Q: The target is an acetyltransferase from Proteus mirabilis, with this sequence: MKCLTAIDKSIINNPFYVIDDKKLSIPVASGFLDLKTGFAEAIFTLPECMGKGYAGLILKQLQYEAKQRNFVQLFLDATPNAMLFYLKQGFTVLEEREYYSSLAQANLHCYRMYIDL

The starting binder is this nanobody: QVQLVESGGGLAKPGGSLRLSCVATGTIDRINFMGWYRQAPGKDRELVAEIIGGGRIYYADSVKGRFTISRDDAKNAVYLQMSDLKSEDTAVYYCNINAVVRVAGRQISENYWGQGTRVTVSS

A model of the two together, with the target as the first chain:
Amino acid sequence: MKCLTAIDKSIINNPFYVIDDKKLSIPVASGFLDLKTGFAEAIFTLPECMGKGYAGLILKQLQYEAKQRNFVQLFLDATPNAMLFYLKQGFTVLEEREYYSSLAQANLHCYRMYIDL
Amino acid sequence: QVQLVESGGGLAKPGGSLRLSCVATGTIDRINFMGWYRQAPGKDRELVAEIIGGGRIYYADSVKGRFTISRDDAKNAVYLQMSDLKSEDTAVYYCNINAVVRVAGRQISENYWGQGTRVTVSS
């Protein structure tokens, strides 16, 4: 089992979680709860570590942190590639959205999703 | 229970300005996010600007530098200041607010939409 460590990296007091590879002591997955917005942010897993449930563990911890702070829902904006994963984690699609990305020079689809706490 | 009252639309000339207002009535415990969408004839509804919680602001690239979203928490209001208006800004503008309300003593989040306010930009 990989360890899970809370680190407040982006904003003072935002819960931030990292899963390290126990043997190599490198981070393999992370994510944080933005206390100003109630959104789970920057959820990622190293590509070679995907499919091992690490993002799910991060999300469960962020849900717990949000519930302890009296949030009634946890929100996130998911790419199309990640939508099925979040559905399996119990999230519900609230809205399909398009954002123009100047980097991609195209409209990108995302899904605003939530889970009741 | 909660109702959104939109105002401030109308007719403008190219290069002109309008200020849209949206006020949420009723008892609200907290606003989770709020924003403005628009729908031009024959097109899909698109996000124009949004404020998430007390922090993150988003603008569609087509309006960056010309439109400014702001909020007034004391009034439960969101505003869209539109400057340097162009004919392509012609649309019905909709307010969207996601808020925490109480039902039977329990807090729930609900998503609310205004009726729409028309903006027409023509020479």

A: Every structure and outcome here comes from a computer prediction, with nothing measured in a lab.

Q: Numbering each chain sequentially, what does Q107L in the binder's CDR3 do?

A: By the model, the design is about as likely to bind as before, so the starting sequence stays the baseline. Q107 rests against target V72. Leucine might offer similar nonpolar contact, but its placement is too uncertain to tell.

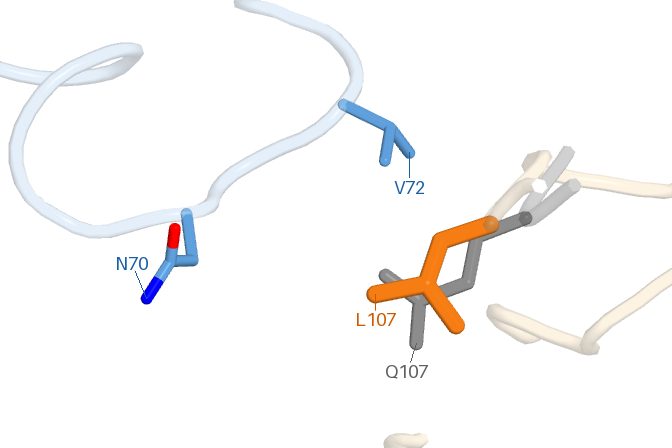
Q107L is shown with the old side chain in gray, the new one in orange, and target N70 and V72 in blue. These views use one predicted model apiece and draw its polar contacts as dashes; the description keeps to bonds found in a majority of the models.

Q: What about G55E in CDR2 together with S109R in CDR3?

A: The pair is predicted less likely to bind and is dropped. Binder G55 has no consistent target contact, while S109 lies against target Q73 and hydrogen-bonds to it. Neither new side chain is placed reliably. Both add bulk and charge, and either could be responsible.

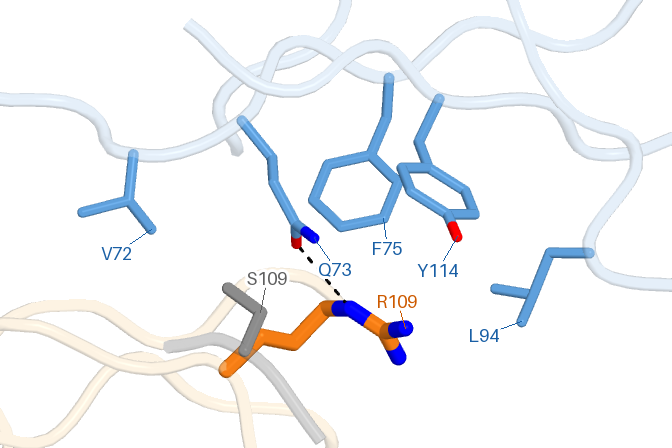
S109R is shown with target V72, Q73, F75, L94 and Y114.

Q: How does G55S in CDR2 fare with Q107R in CDR3?

A: This design is more likely to bind, by the model, and becomes the baseline. Binder S55 just brushes target K36. R107 keeps the contact with target V72 and adds a hydrogen bond to the backbone of N70, a role suited to arginine's long reach and hydrogen-bond donors. Elsewhere, target E95 trades a hydrogen bond with binder Y37 for a salt bridge with R45, and binder N111 settles against target L94. This step alone cannot divide the credit between the replacements.

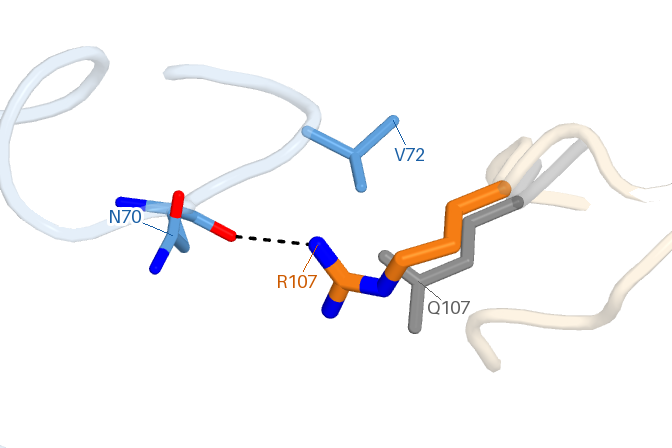
Q107R appears with target N70 and V72.

Q: What happens with F33M in CDR1?

A: Predicted binding becomes much less likely, so F33 stays. Its ring sits among target F39, F75, L94 and R112, whereas methionine has no dependable modelled position. Methionine is also hydrophobic, which suggests that this partly aromatic patch needs the flat, rigid shape of a ring as well.

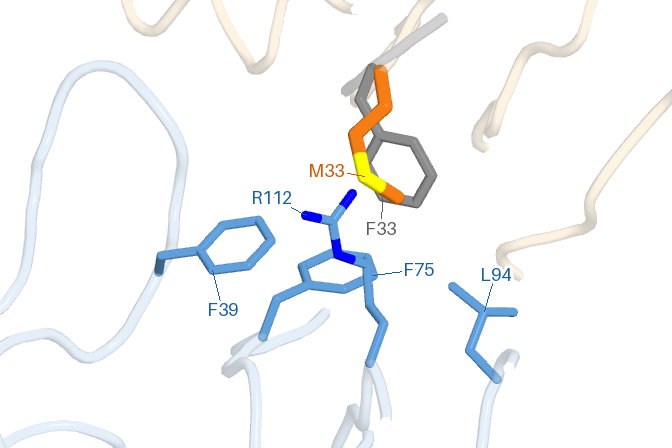
F33M is drawn with target F39, F75, L94 and R112.

Q: And Y58F in CDR2?

A: The model finds it more likely to bind, and F58 joins the baseline. Both rings lie against target Y99, so that contact does not need the hydroxyl. A backbone hydrogen bond also forms between binder framework L47 and target E98. It may help offset two new pairings of negative charges, binder D44 near target E98 and binder E50 near target D77.

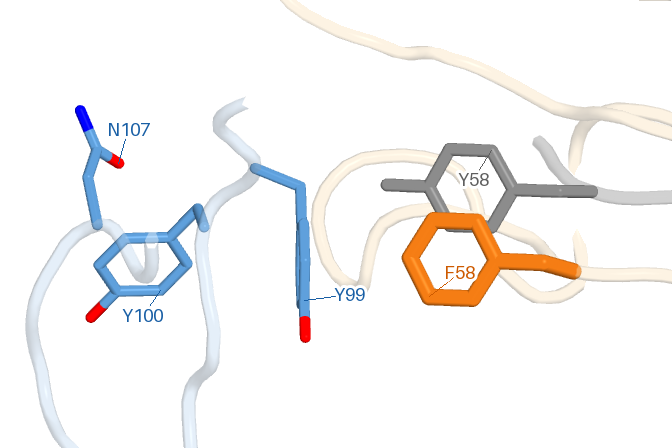
Y58F is shown with target Y99, Y100 and N107.

Q: What does N111H in CDR3 do?

A: It leaves the design much less likely to bind in the prediction, and N111 is kept. Asparagine fits against target L94, while histidine only grazes L94 and E95. The salt bridge from binder R45 to target E95 disappears, as does the backbone bond from binder L47 to target E98. The larger ring may shift the framework away from this target strand.

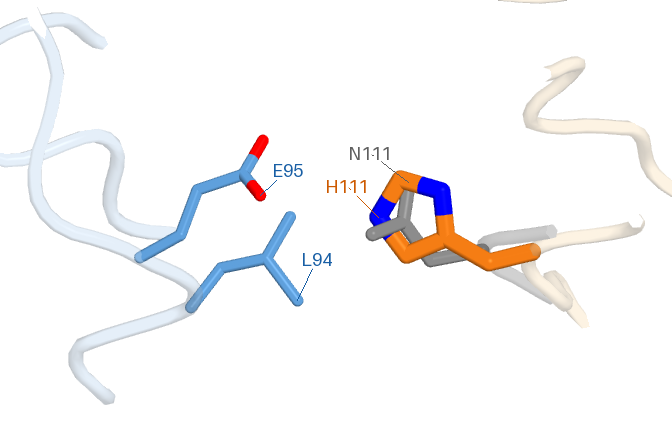
N111H appears with target L94 and E95.

Q: How about F33W in CDR1?

A: By the model, binding is much less likely, and the baseline holds. Tryptophan still meets target F39, F75, L94 and R112, and binder R56 gains contact with target F39. However, binder R45 and L47 lose their links to target E95 and E98. The bigger ring seems to fit only at the expense of the neighboring interface.

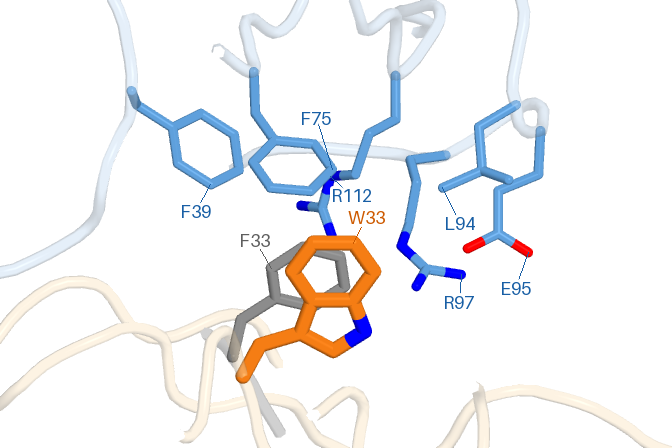
F33W is drawn with target F39, F75, L94, E95, R97 and R112.

Q: What comes of F58E in CDR2 combined with A99P in CDR3?

A: The combination is computed to be much less likely to bind, so neither is kept. Binder F58's contact with target Y99 gives way to a glutamate that only skims target R97. Binder position 99 has no consistent target contact as alanine or proline, though proline could distort the backbone. The lost ring, the proline or both may be the cause.

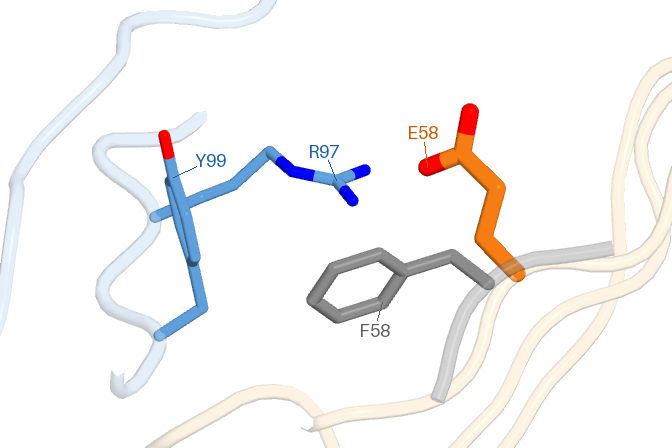
F58E is shown with target R97 and Y99.

Q: What about S109V in CDR3?

A: This step makes binding more likely, by the model, and V109 enters the baseline. Serine's hydrogen bond to target Q73 goes, but valine lies against both Q73 and V72. Its branched, nonpolar side chain apparently gains more by covering this surface than the hydroxyl gains by bonding to it.

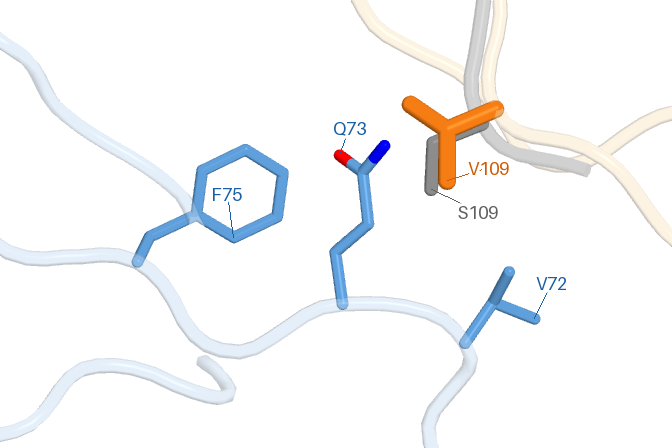
S109V appears with target V72, Q73 and F75.

Q: What happens with R107Q, which restores the starting residue in CDR3?

A: The model rates it much less likely to bind, so R107 remains. Glutamine loses the hydrogen bond to the backbone of target N70 and hardly reaches V72. Binder V100 also leaves target V72, and binder D61 loses its backbone bond with target Y100. This isolates arginine's value in the current baseline, where it may anchor the loop.

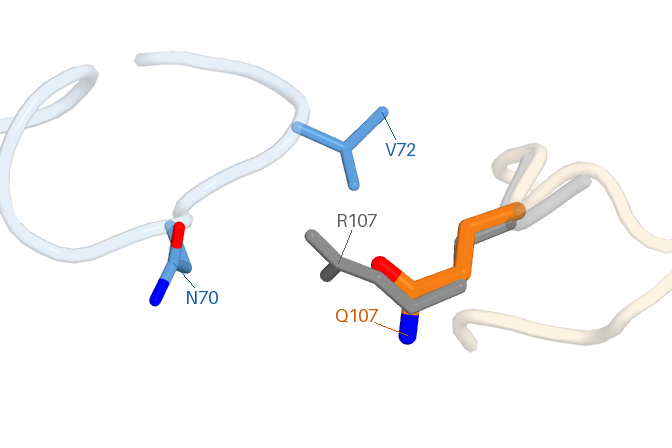
R107Q is drawn with target N70 and V72.

Q: And N98P in CDR3?

A: Binding is predicted to be much less likely, and the replacement is discarded. Binder N98 only brushes target F75 and L94, and proline's placement is uncertain, so the contacts do not explain the loss. Proline lacks a backbone NH and restricts backbone angles, which could disturb the base of the loop.

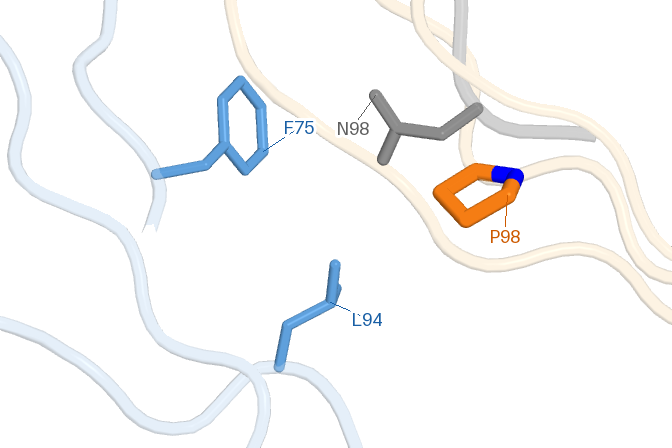
N98P is shown with target F75 and L94.

Q: How does F58L in CDR2 fare?

A: It is less likely to bind, by the model, and F58 stays. Leucine gives up the contact with target Y99 and only grazes R97, while binder D61 loses its backbone bond with target Y100. Since tyrosine and phenylalanine both reach target Y99, an aromatic ring seems to suit this spot better than a smaller aliphatic group.

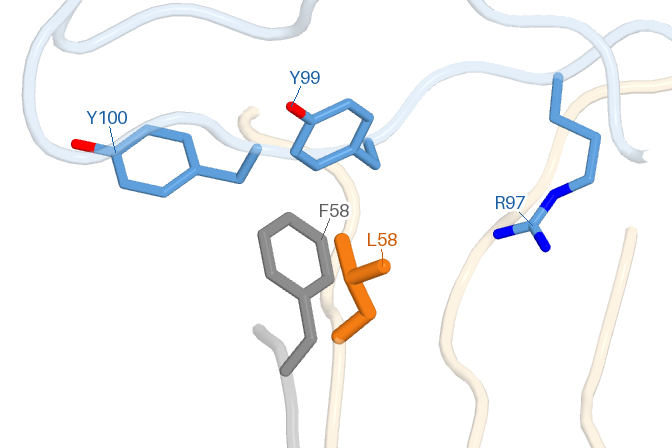
F58L appears with target R97, Y99 and Y100.

Q: What does G53L in CDR2 do?

A: The design comes out much less likely to bind in the model, so glycine is retained. Binder G53 lightly touches target K36 and T37, and leucine cannot be placed with confidence. There may be no room for a large side chain, or the loop may need glycine's backbone freedom.

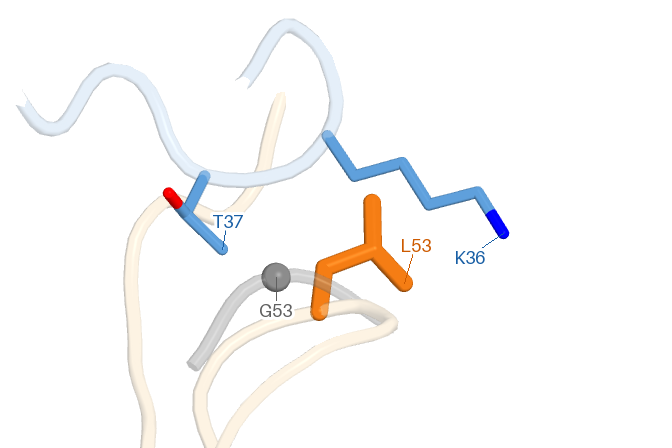
G53L is drawn with target K36 and T37.

Q: What about N111W in CDR3?

A: The prediction makes binding much less likely, leaving the baseline unchanged. Asparagine rests on target L94, while tryptophan has no reliable placement. Taken with the histidine result, this suggests that bulky rings fit poorly here.

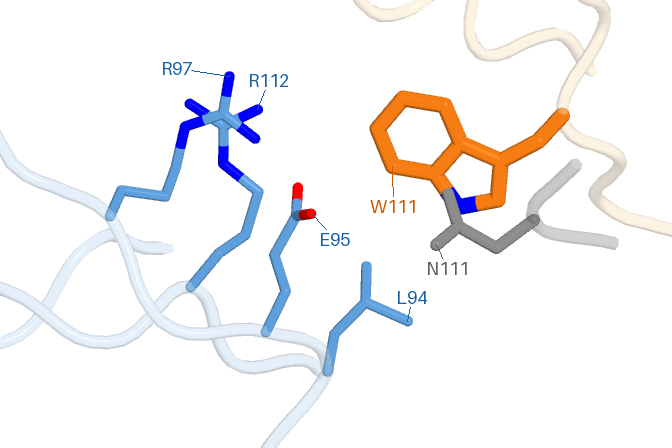
N111W is shown with target L94, E95, R97 and R112.

Q: How does F33M in CDR1 do alongside I108F in CDR3?

A: Together they are much less likely to bind, by the model, and both are dropped. In the baseline, binder F33 nestles among target F39, F75, L94 and R112, while binder I108 just skims target V72. Neither replacement has a clear position. F33M is already unfavorable alone and could account for the loss, so the effect of I108F is unknown.

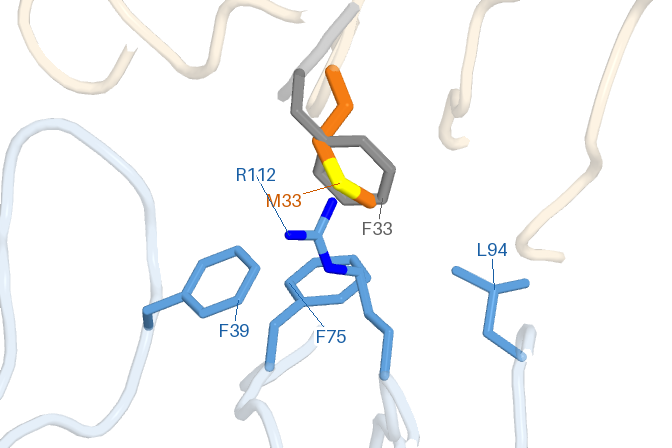
F33M appears with target F39, F75, L94 and R112.

Q: What happens with R107E in CDR3?

A: Modelled binding is much less likely, and arginine stays. Glutamate's charged side chain cannot donate a hydrogen bond to the backbone of target N70, and it scarcely meets V72. Binder V100 again loses target V72, and binder D61 its backbone bond with target Y100. Neutral glutamine causes the same losses, so the absence of arginine may matter more than the negative charge.

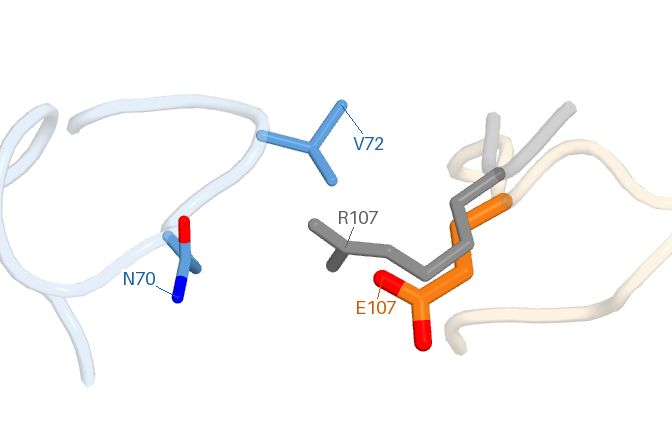
R107E is drawn with target N70 and V72.

Q: And N98V in CDR3?

A: By the model, this design is much less likely to bind, so N98 is kept. Valine's placement is unresolved, and asparagine's faint contacts with target F75 and L94 offer little explanation. With both valine and proline disfavored, asparagine may help shape the binder's own loop.

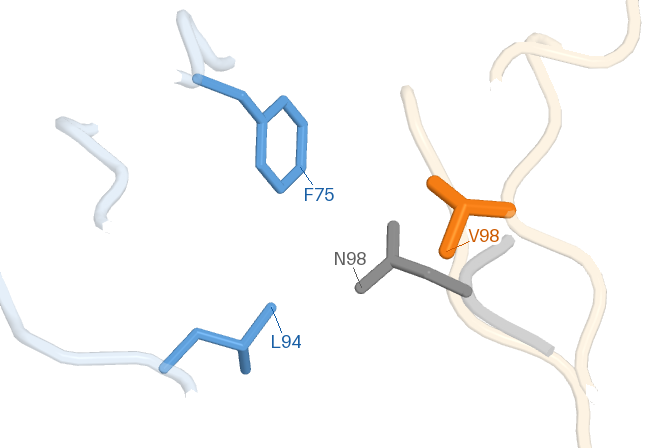
N98V is shown with target F75 and L94.

Q: Which design is best overall?

A: It is the baseline carrying G55S, Y58F, Q107R and S109V: QVQLVESGGGLAKPGGSLRLSCVATGTIDRINFMGWYRQAPGKDRELVAEIIGGSRIFYADSVKGRFTISRDDAKNAVYLQMSDLKSEDTAVYYCNINAVVRVAGRRIVENYWGQGTRVTVSS

By the model, it is much more likely to bind than the starting nanobody, with moderate confidence in the predicted interface.

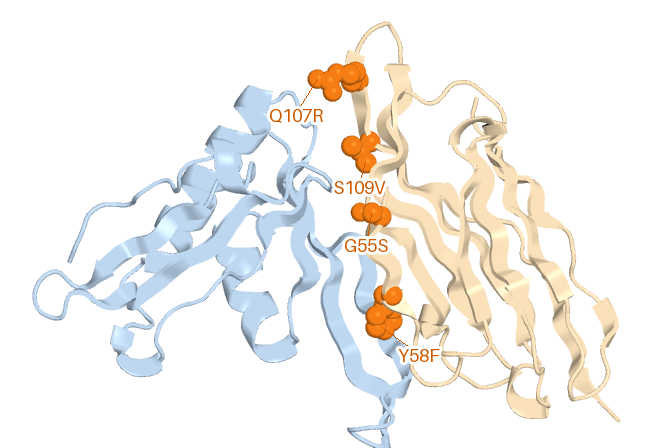
The whole final complex shows the target in pale blue, the binder in pale orange and the side chains that differ from the start as orange spheres.

Q: What does this target want from a binder?

A: The predictions favor phenylalanine at two binder positions: 33, against target F39, F75, L94 and R112, and 58, against target Y99. In CDR3, they favor arginine at 107 to reach the backbone of target N70, a compact nonpolar valine at 109 over target V72 and Q73, and asparagine at 111 against target L94. Binder S55 is carried along, but its own contribution is never isolated.

Polar contacts surround these in the modelled complex. Binder E50 forms salt bridges with target R97 and R112, binder R56 with target E41, and binder R45 with target E95. Binder L47 and D61 make backbone hydrogen bonds with target E98 and Y100, respectively. None of these positions is replaced directly, but several unfavorable steps lose the R45, L47 or D61 links.

The predictions argue against methionine or tryptophan at binder position 33, giving up the ring at 58, trading arginine for glutamine or glutamate at 107, and bulky rings at 111. They also favor keeping binder G53 and N98, which hardly touch the target yet tolerate none of the replacements tried.